Engineer: Which surface does this nanobody cover? The target is an antitoxin VbhA domain-containing protein from Planctomycetia.

Target: MATATTASALNRMLDPPSRSLSVEAARVIVALEIDAALQDRIEELADRCNEGMLTPEERAEYDGYVEGAEILSLLKLKARRLLGGRDVA

Starting binder: QVQLQESGGGLVQAGGSLRLSCKASGIAVRNYIMTWYRQAPGKERELVALIRLLGGTNTVDSVKGRFTISRDNVQNTVYLEMNNLKPEDTAVYYCNALDVKTVYEYWGQGTQVTVSS

Co-folded model of the target and the binder:
């Protein structure tokens, strides 16, 4: 799913909208957290992965969360840049 | 406590090679998305390459074919092999560990790479 071209494309797609974020929106993005139920599910899939027990369907689900985490990380990085060292609490 | 310590940077002539290392403690690198970023003076920090929990890798087009990310789970270390270096590769290189479930990130302090023409 994700490739070298995909990572570069995501950065290019996210950069223009990130420059239009309000300070309020940027602070929300920097503070985003995954809800507890989803964290529990991701942890369950990671445990099953370590035990070699992922089904093909579970593998596809887990890969989706991995890609989602990558997208959120990039978005947070760009939001922090917009805040430019302002308080990010 | 989690620590990521980069090493292997330095001054090198254009066309040369370096291997960066990121030694982790407090986490097992196999359980994280491990990423190299770089930041040149006056520029924003940019993703260079990553390696995922299951071993899949991704590198940006500007360094594709020249840089290779790899991981040694026994030594708990991530590498960036940089070949055919160019002056535009000059930057501080940072190691990053991303926890998929929390989206929490750990950062190293960075290692300077300077490529002279």
């Amino acid at each position: 799913m994700a490739t070298a071209t995909t990572a570069s494309a995501l950065n290019r797609m996210l950069d223009p909208p990130s420059r239009s974020l309000s300070v309020e929106a940027a602070r929300v993005i920097v503070a985003l957290e995954i809800d507890a139920a989803l964290q529990d599910r991701i942890e369950e899939l990671a445990d099953r992965c370590n035990e070699g027990m992922l089904t093909p369907e579970e593998r596809a689900e887990y890969d989706g969360y991995v890609e989602g985490a990558e997208i959120l990380s990039l978005l947070k990085l760009k939001a922090r840049r917009l805040l430019g060292g302002r308080d990010v609490a | 406590q989690v620590q990521l310590q980069e090493s292997g940077g330095g001054l090198v002539q254009a066309g040369g090679s370096l291997r960066l290392s990121c030694k982790a403690s407090g986490i097992a690198v196999r359980n994280y998305i491990m990423t190299w970023y770089r930041q040149a003076p006056g520029k924003e920090r940019e993703l260079v390459a990553l390696i995922r929990l299951l071993g899949g890798t991704n590198t940006v087009d500007s360094v594709k074919g020249r840089f290779t990310i790899s991981r040694d789970n026994v030594q708990n270390t991530v590498y960036l092999e940089m070949n055919n270096l160019k002056p535009e590769d000059t930057a501080v290189y940072y190691c990053n560990a991303l926890d998929v479930k929390t989206v929490y990130e750990y950062w190293g302090q960075g290692t300077q790479v300077t490529v002279s023409s």

Analyst: A mostly helical face with both hydrophobic and charged side chains, plus a stretch near the N-terminus. Every structure and outcome here is a computed prediction, with no assay behind it. Numbering runs sequentially along each chain, with no antibody scheme.

Engineer: Might L to I at position 98 with K to S at 101, both in CDR3, be expected to bind more poorly?

Analyst: Yes, much poorer binding is expected. The leucine rests on target A69 and S73, the lysine on Q39 and I42. The mutant has no reliable pose, so neither mutation can be singled out.

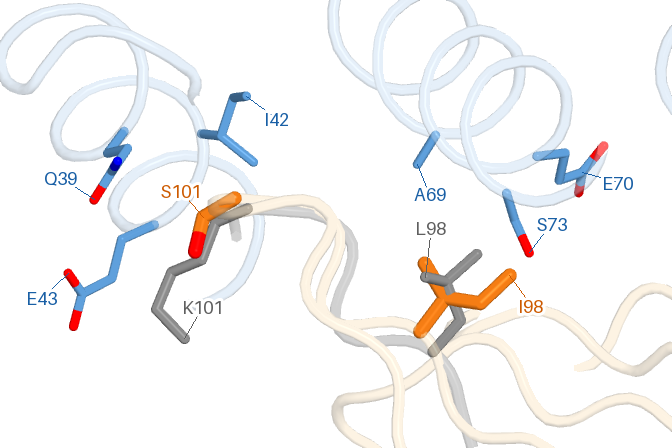
L to I at 98 and K to S at 101 near target A69, S73, Q39 and I42, with old side chains gray, new ones orange and target residues blue. Each close-up shows one of several predicted models, with close polar atoms joined by dashes; the text goes by what most predictions agree on, which may be fewer bonds.

Engineer: Do L to H at 50 in CDR2 and V to M at 100 make a weaker binder?

Analyst: Yes, a weaker one is predicted. Histidine nearly loses the leucine's contact with target E70. Methionine keeps I42, Y65 and V66 but trades A69 for Y62. Either change could loosen the fit.

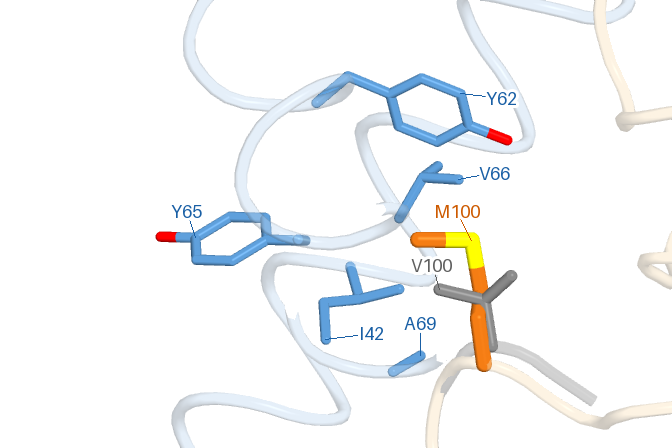
V to M at 100 among target I42, Y62, Y65, V66 and A69.

Engineer: Does N to I at 58 in CDR2 with V to G at 103 in CDR3 retain less affinity?

Analyst: Far less is predicted, with no dependable pose. Isoleucine cannot make the asparagine's hydrogen bonds to the backbone of target T3 and A4, and glycine has no side chain to fill the space by I34, L72 and K76. Either may matter.

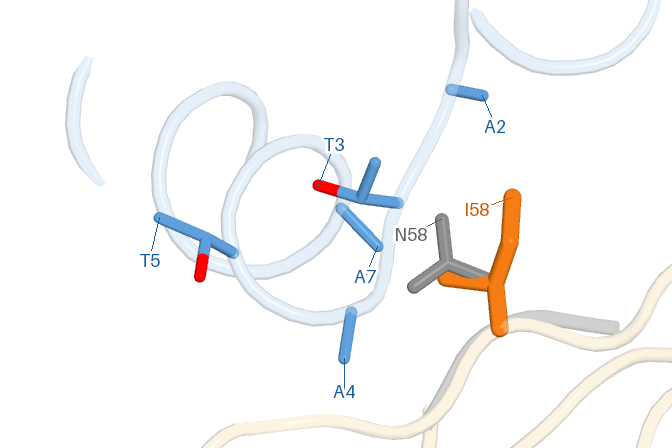
N to I at 58 near target T3 and A4, with the mutant overlaid on the earlier pose.

Engineer: Suppose N to R at 31 in CDR1 goes in with K to S at 101. What happens?

Analyst: Predicted binding increases, making this the best design so far. The asparagine only grazes target N50, whereas arginine forms a salt bridge with D47. Serine keeps Q39 and I42 and adds a hydrogen bond to E43. Both plausibly suit this acidic patch, though their shares are unknown.

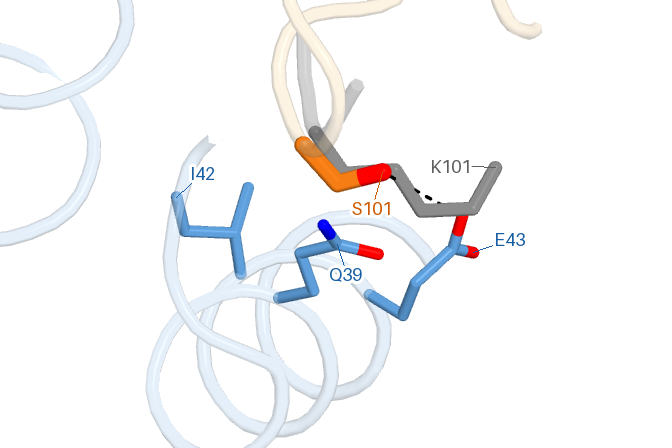
K to S at 101 beside target Q39, I42 and E43.

Engineer: Does L to W at 53 in CDR2 do anything?

Analyst: Yes, it weakens predicted binding. Tryptophan keeps target A46 and adds Y62, but the binder's neighboring L54 loses target R59. The bulky ring may displace the loop.

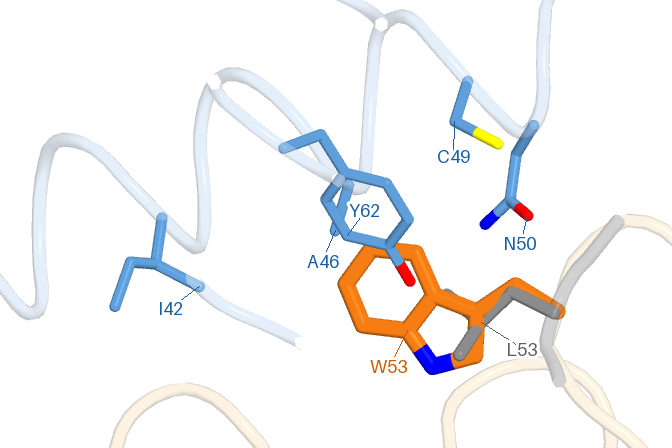
L to W at 53 near target A46 and Y62.

Engineer: Might N to F at 58 with T to D at 102 in CDR3 bind more poorly?

Analyst: Yes, it should bind far more poorly, and the pose changes. Position 58 goes from skimming target A4 and T5 to resting on A7; 102 goes from brushing Q39 to brushing R80. With the binder shifted, those contacts don't reveal the cause.

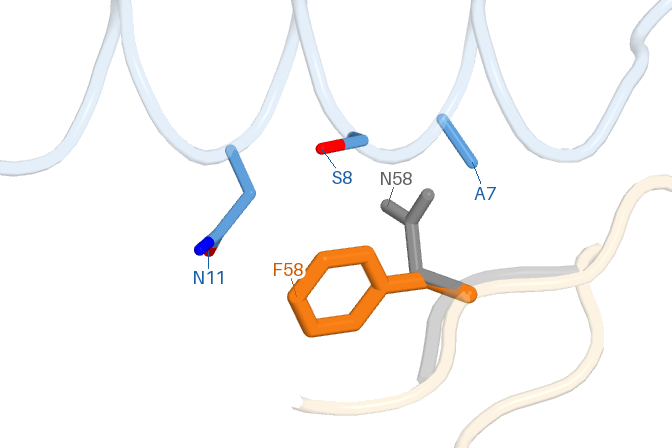
N to F at 58 near target A7, S8 and N11, with the old binder overlaid on the new pose.

Engineer: Does L to I at 98 alone make a weaker binder?

Analyst: Yes, much weaker in the prediction. Isoleucine keeps target S73 but loses A69, which the binder's V103 picks up. Branching closer to the backbone apparently fits this helix badly, which could also explain the first mutant.

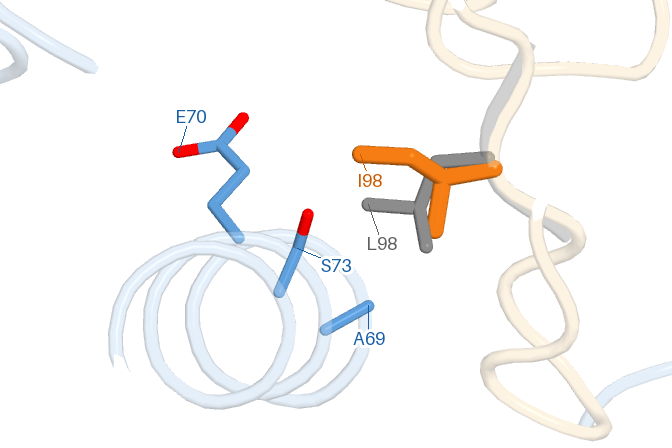
L to I at 98 beside target A69, E70 and S73.

Engineer: Does R to K at 31 with L to H at 98 retain less affinity?

Analyst: Far less, as modelled, and no pose is trustworthy. Lysine keeps the charge that pairs with target D47, while histidine brings a polar ring to A69 and S73. I suspect 98 more, but the pair cannot settle it.

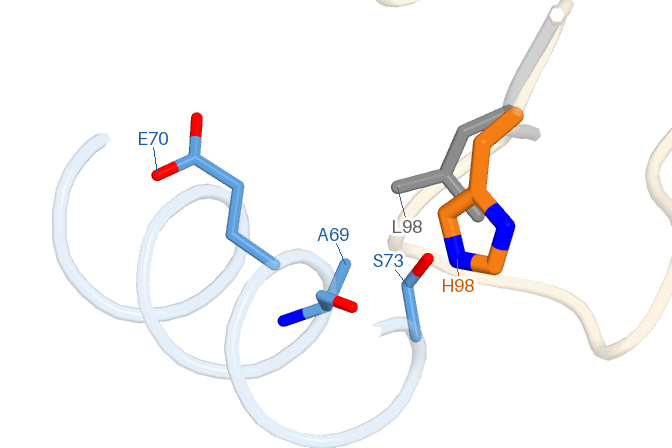
L to H at 98 near target A69 and S73, with the mutant overlaid on the earlier pose.

Engineer: What happens if I introduce V to L at 103?

Analyst: Predicted binding increases, and this becomes the best design so far. Leucine keeps target I34, L72 and K76 and also reaches A69, probably filling the hydrophobic patch better. The binder's framework D61 also gains a backbone hydrogen bond to target S8.

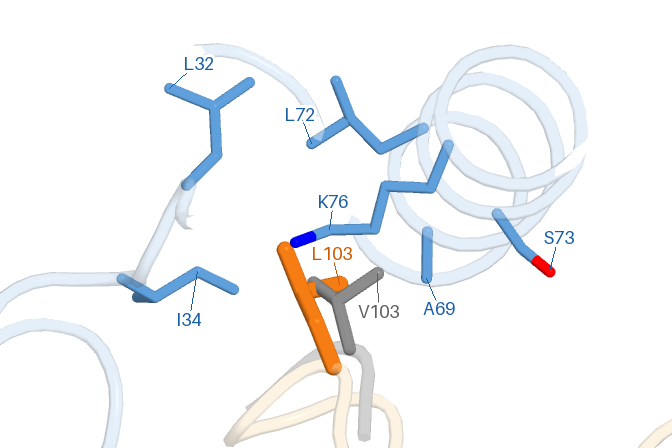
V to L at 103 among target I34, A69, L72 and K76.

Engineer: Does N to D at 58 with S to Q at 101 do anything?

Analyst: Yes, it greatly weakens predicted binding and leaves the pose uncertain. Aspartate lacks the amide that can donate a hydrogen bond to target T3's backbone, and glutamine may be too long for serine's place by E43.

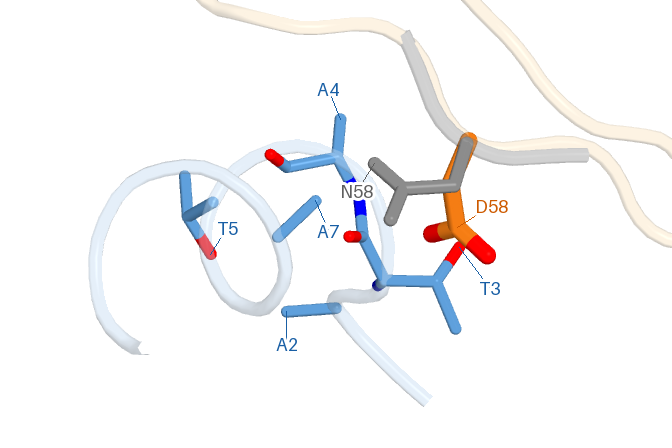
N to D at 58 near target T3 and A4, with the mutant overlaid on the earlier pose.

Engineer: Might L to R at 103 with E to I at 105, also in CDR3, bind more poorly?

Analyst: Yes, far poorer binding is expected, without a credible pose. Arginine brings charge to the hydrophobic patch beside target K76, itself positive, and isoleucine cannot keep the glutamate's hydrogen bond to S73. Both are plausible costs.

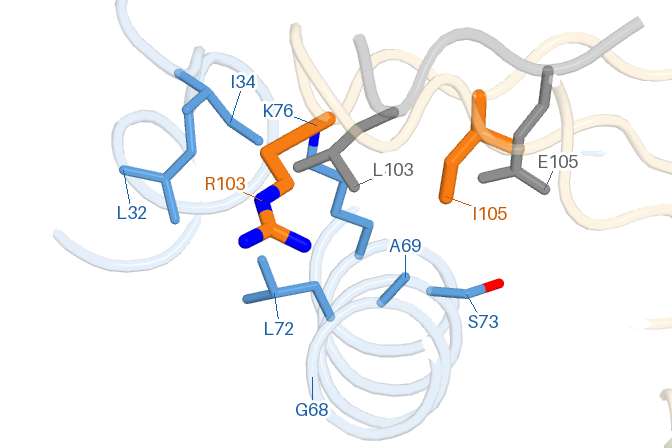
L to R at 103 and E to I at 105 near target I34, L72, S73 and K76.

Engineer: Do R to H at 52 in CDR2 and N to Y at 58 make a weaker binder?

Analyst: Yes, a much weaker one is predicted. Histidine stays on target V66 but loses the salt bridge to E70. Tyrosine hydrogen bonds to S8 instead of T3, and the binder's D61 loses its own bond to S8.

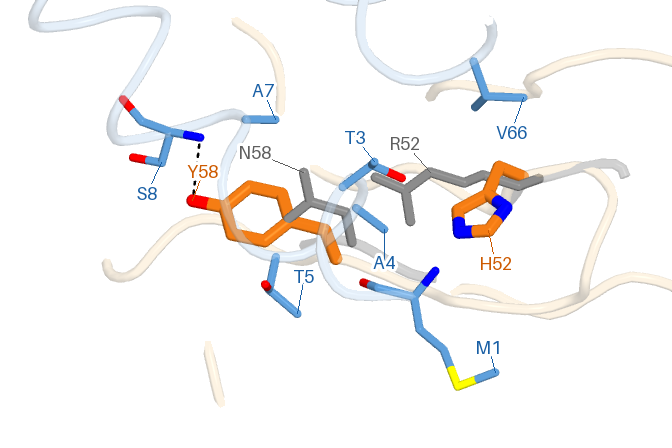
R to H at 52 and N to Y at 58 with target V66, T3 and S8.

Engineer: Does N to S at 58 with S to H at 101 retain less affinity?

Analyst: Far less is predicted, although the hydrogen bonds to target T3 and E43 survive. Serine gives up packing against T3 and A4, the binder's V100 loses target Y65 and V66, and its L54 loses R59. The larger histidine may push CDR3 away.

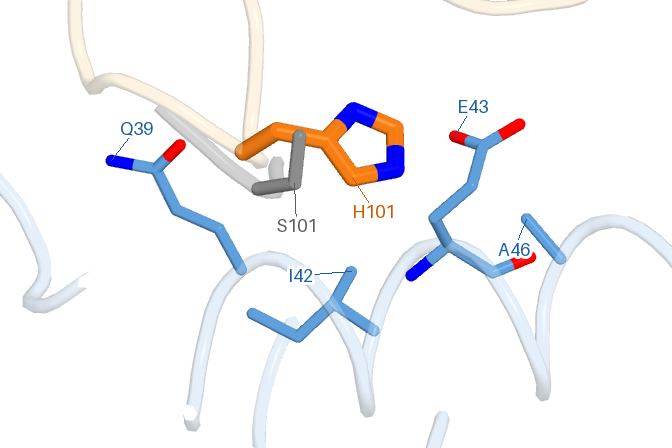
S to H at 101 beside target Q39, I42 and E43.

Engineer: What happens with L to T at 98 and L to Y at 103?

Analyst: Predicted binding drops sharply, and no convincing pose emerges. Both leucines lie against target A69. Threonine is shorter and branches like isoleucine, while tyrosine may be too large for the space by I34 and L72.

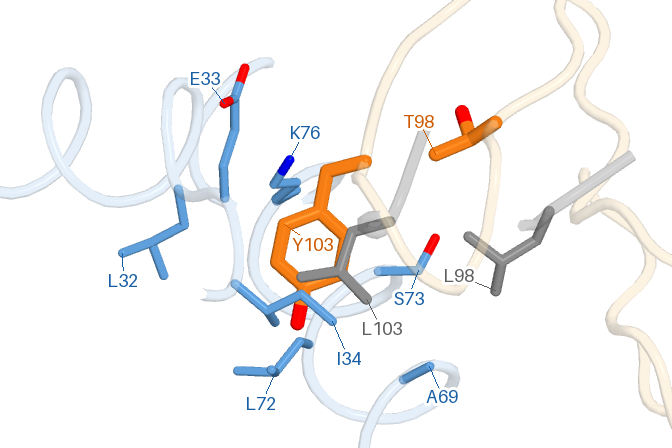
L to T at 98 and L to Y at 103 near target I34, A69, L72 and S73.

Engineer: Does N to Y at 58 do anything by itself?

Analyst: Yes, it weakens predicted binding. Tyrosine leaves target T3 and A4 for A7 and the backbone of S8. The binder's D61 again loses S8, though its R31 gains a salt bridge to target E43. The drop is smaller than with histidine at 52, suggesting the E70 salt bridge matters.

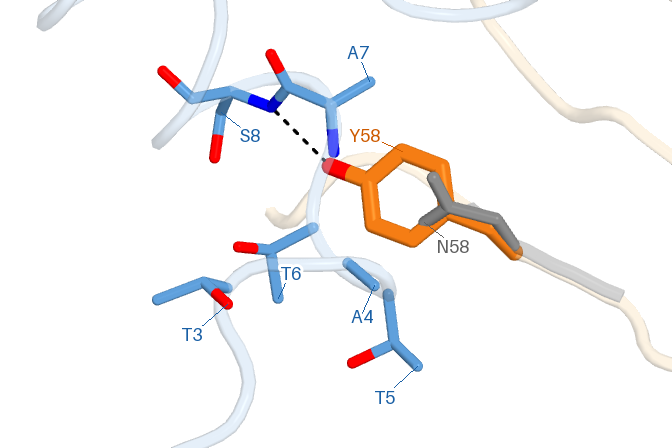
N to Y at 58 along target T3 to S8.

Engineer: Might L to P at 53 with L to R at 54, both in CDR2, bind more poorly?

Analyst: No, it should bind better, and becomes the best design so far. Proline keeps target Y62 and adds V66, perhaps stiffening the loop. Arginine keeps C49 and R59, adds Y62 and forms a salt bridge with D63, which may offset sitting near the positive R59. The binder's R31 also gains target E43, and its N58 meets T6. Neither mutation can take sole credit.

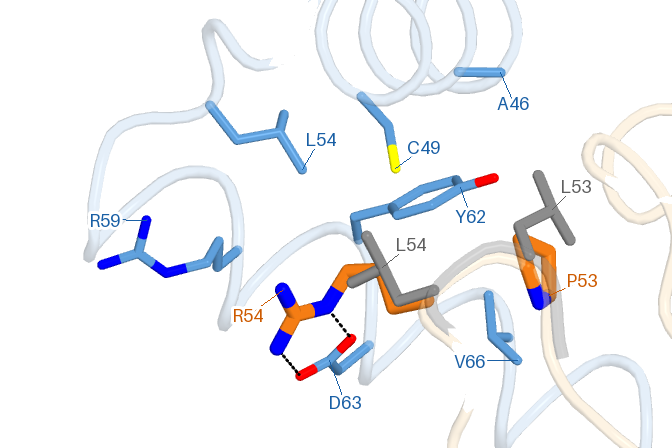
L to P at 53 and L to R at 54 near target R59, Y62, D63 and V66.

Engineer: Do R to L at 31 and L to S at 103 make a weaker binder?

Analyst: Yes, far weaker as modelled, in a different pose. Position 31 trades salt bridges with target E43 and D47 for contact with Y62 and V66. Serine leaves the hydrophobic patch, hydrogen bonding to K76 and the backbone of V30. Both of the old anchors are gone, so the blame is unclear.

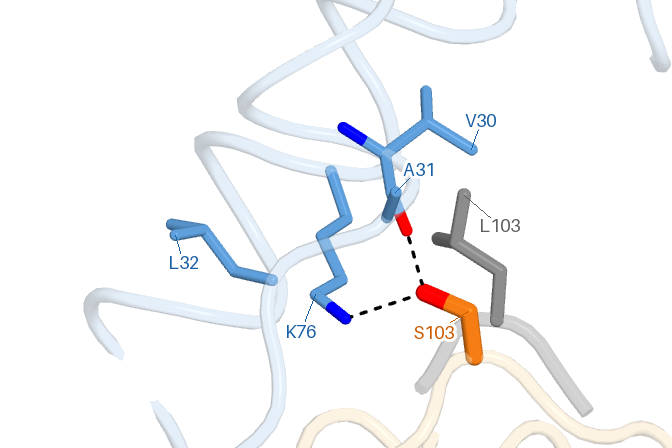
L to S at 103 near target V30 and K76, with the old binder overlaid on the new pose.

Engineer: Which design comes out best overall?

Analyst: The one carrying N to R at 31, L to P at 53, L to R at 54, S for K at 101 and V to L at 103. It is predicted to bind far better than the start, with a confidently modelled interface.

Final binder: QVQLQESGGGLVQAGGSLRLSCKASGIAVRRYIMTWYRQAPGKERELVALIRPRGGTNTVDSVKGRFTISRDNVQNTVYLEMNNLKPEDTAVYYCNALDVSTLYEYWGQGTQVTVSS

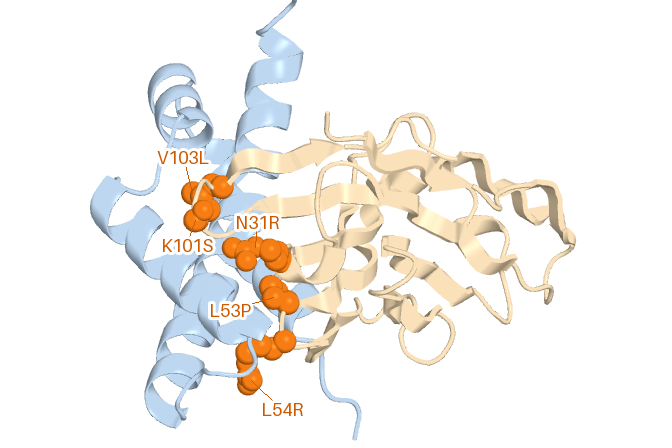
The final complex, target pale blue and binder pale orange, with side chains that differ from the start as orange spheres.

Engineer: So what does this target want from a binder?

Analyst: The predictions favor a medium-sized hydrophobic core in CDR3: leucine at 98 and 103 and valine at 100, around target A69. Around it they favor arginines at 31, 52 and 54, facing target E43 and D47, E70, and D63 respectively. They also favor proline at 53, a small hydrogen-bonding serine at 101, and keeping asparagine at 58 by the target's N-terminus.

The clearest things to avoid are isoleucine at 98 and large rings at 53 or 58. Glycine, polar, charged or aromatic residues at 103 also fare badly, though those, like most preferences here, rest on paired mutations.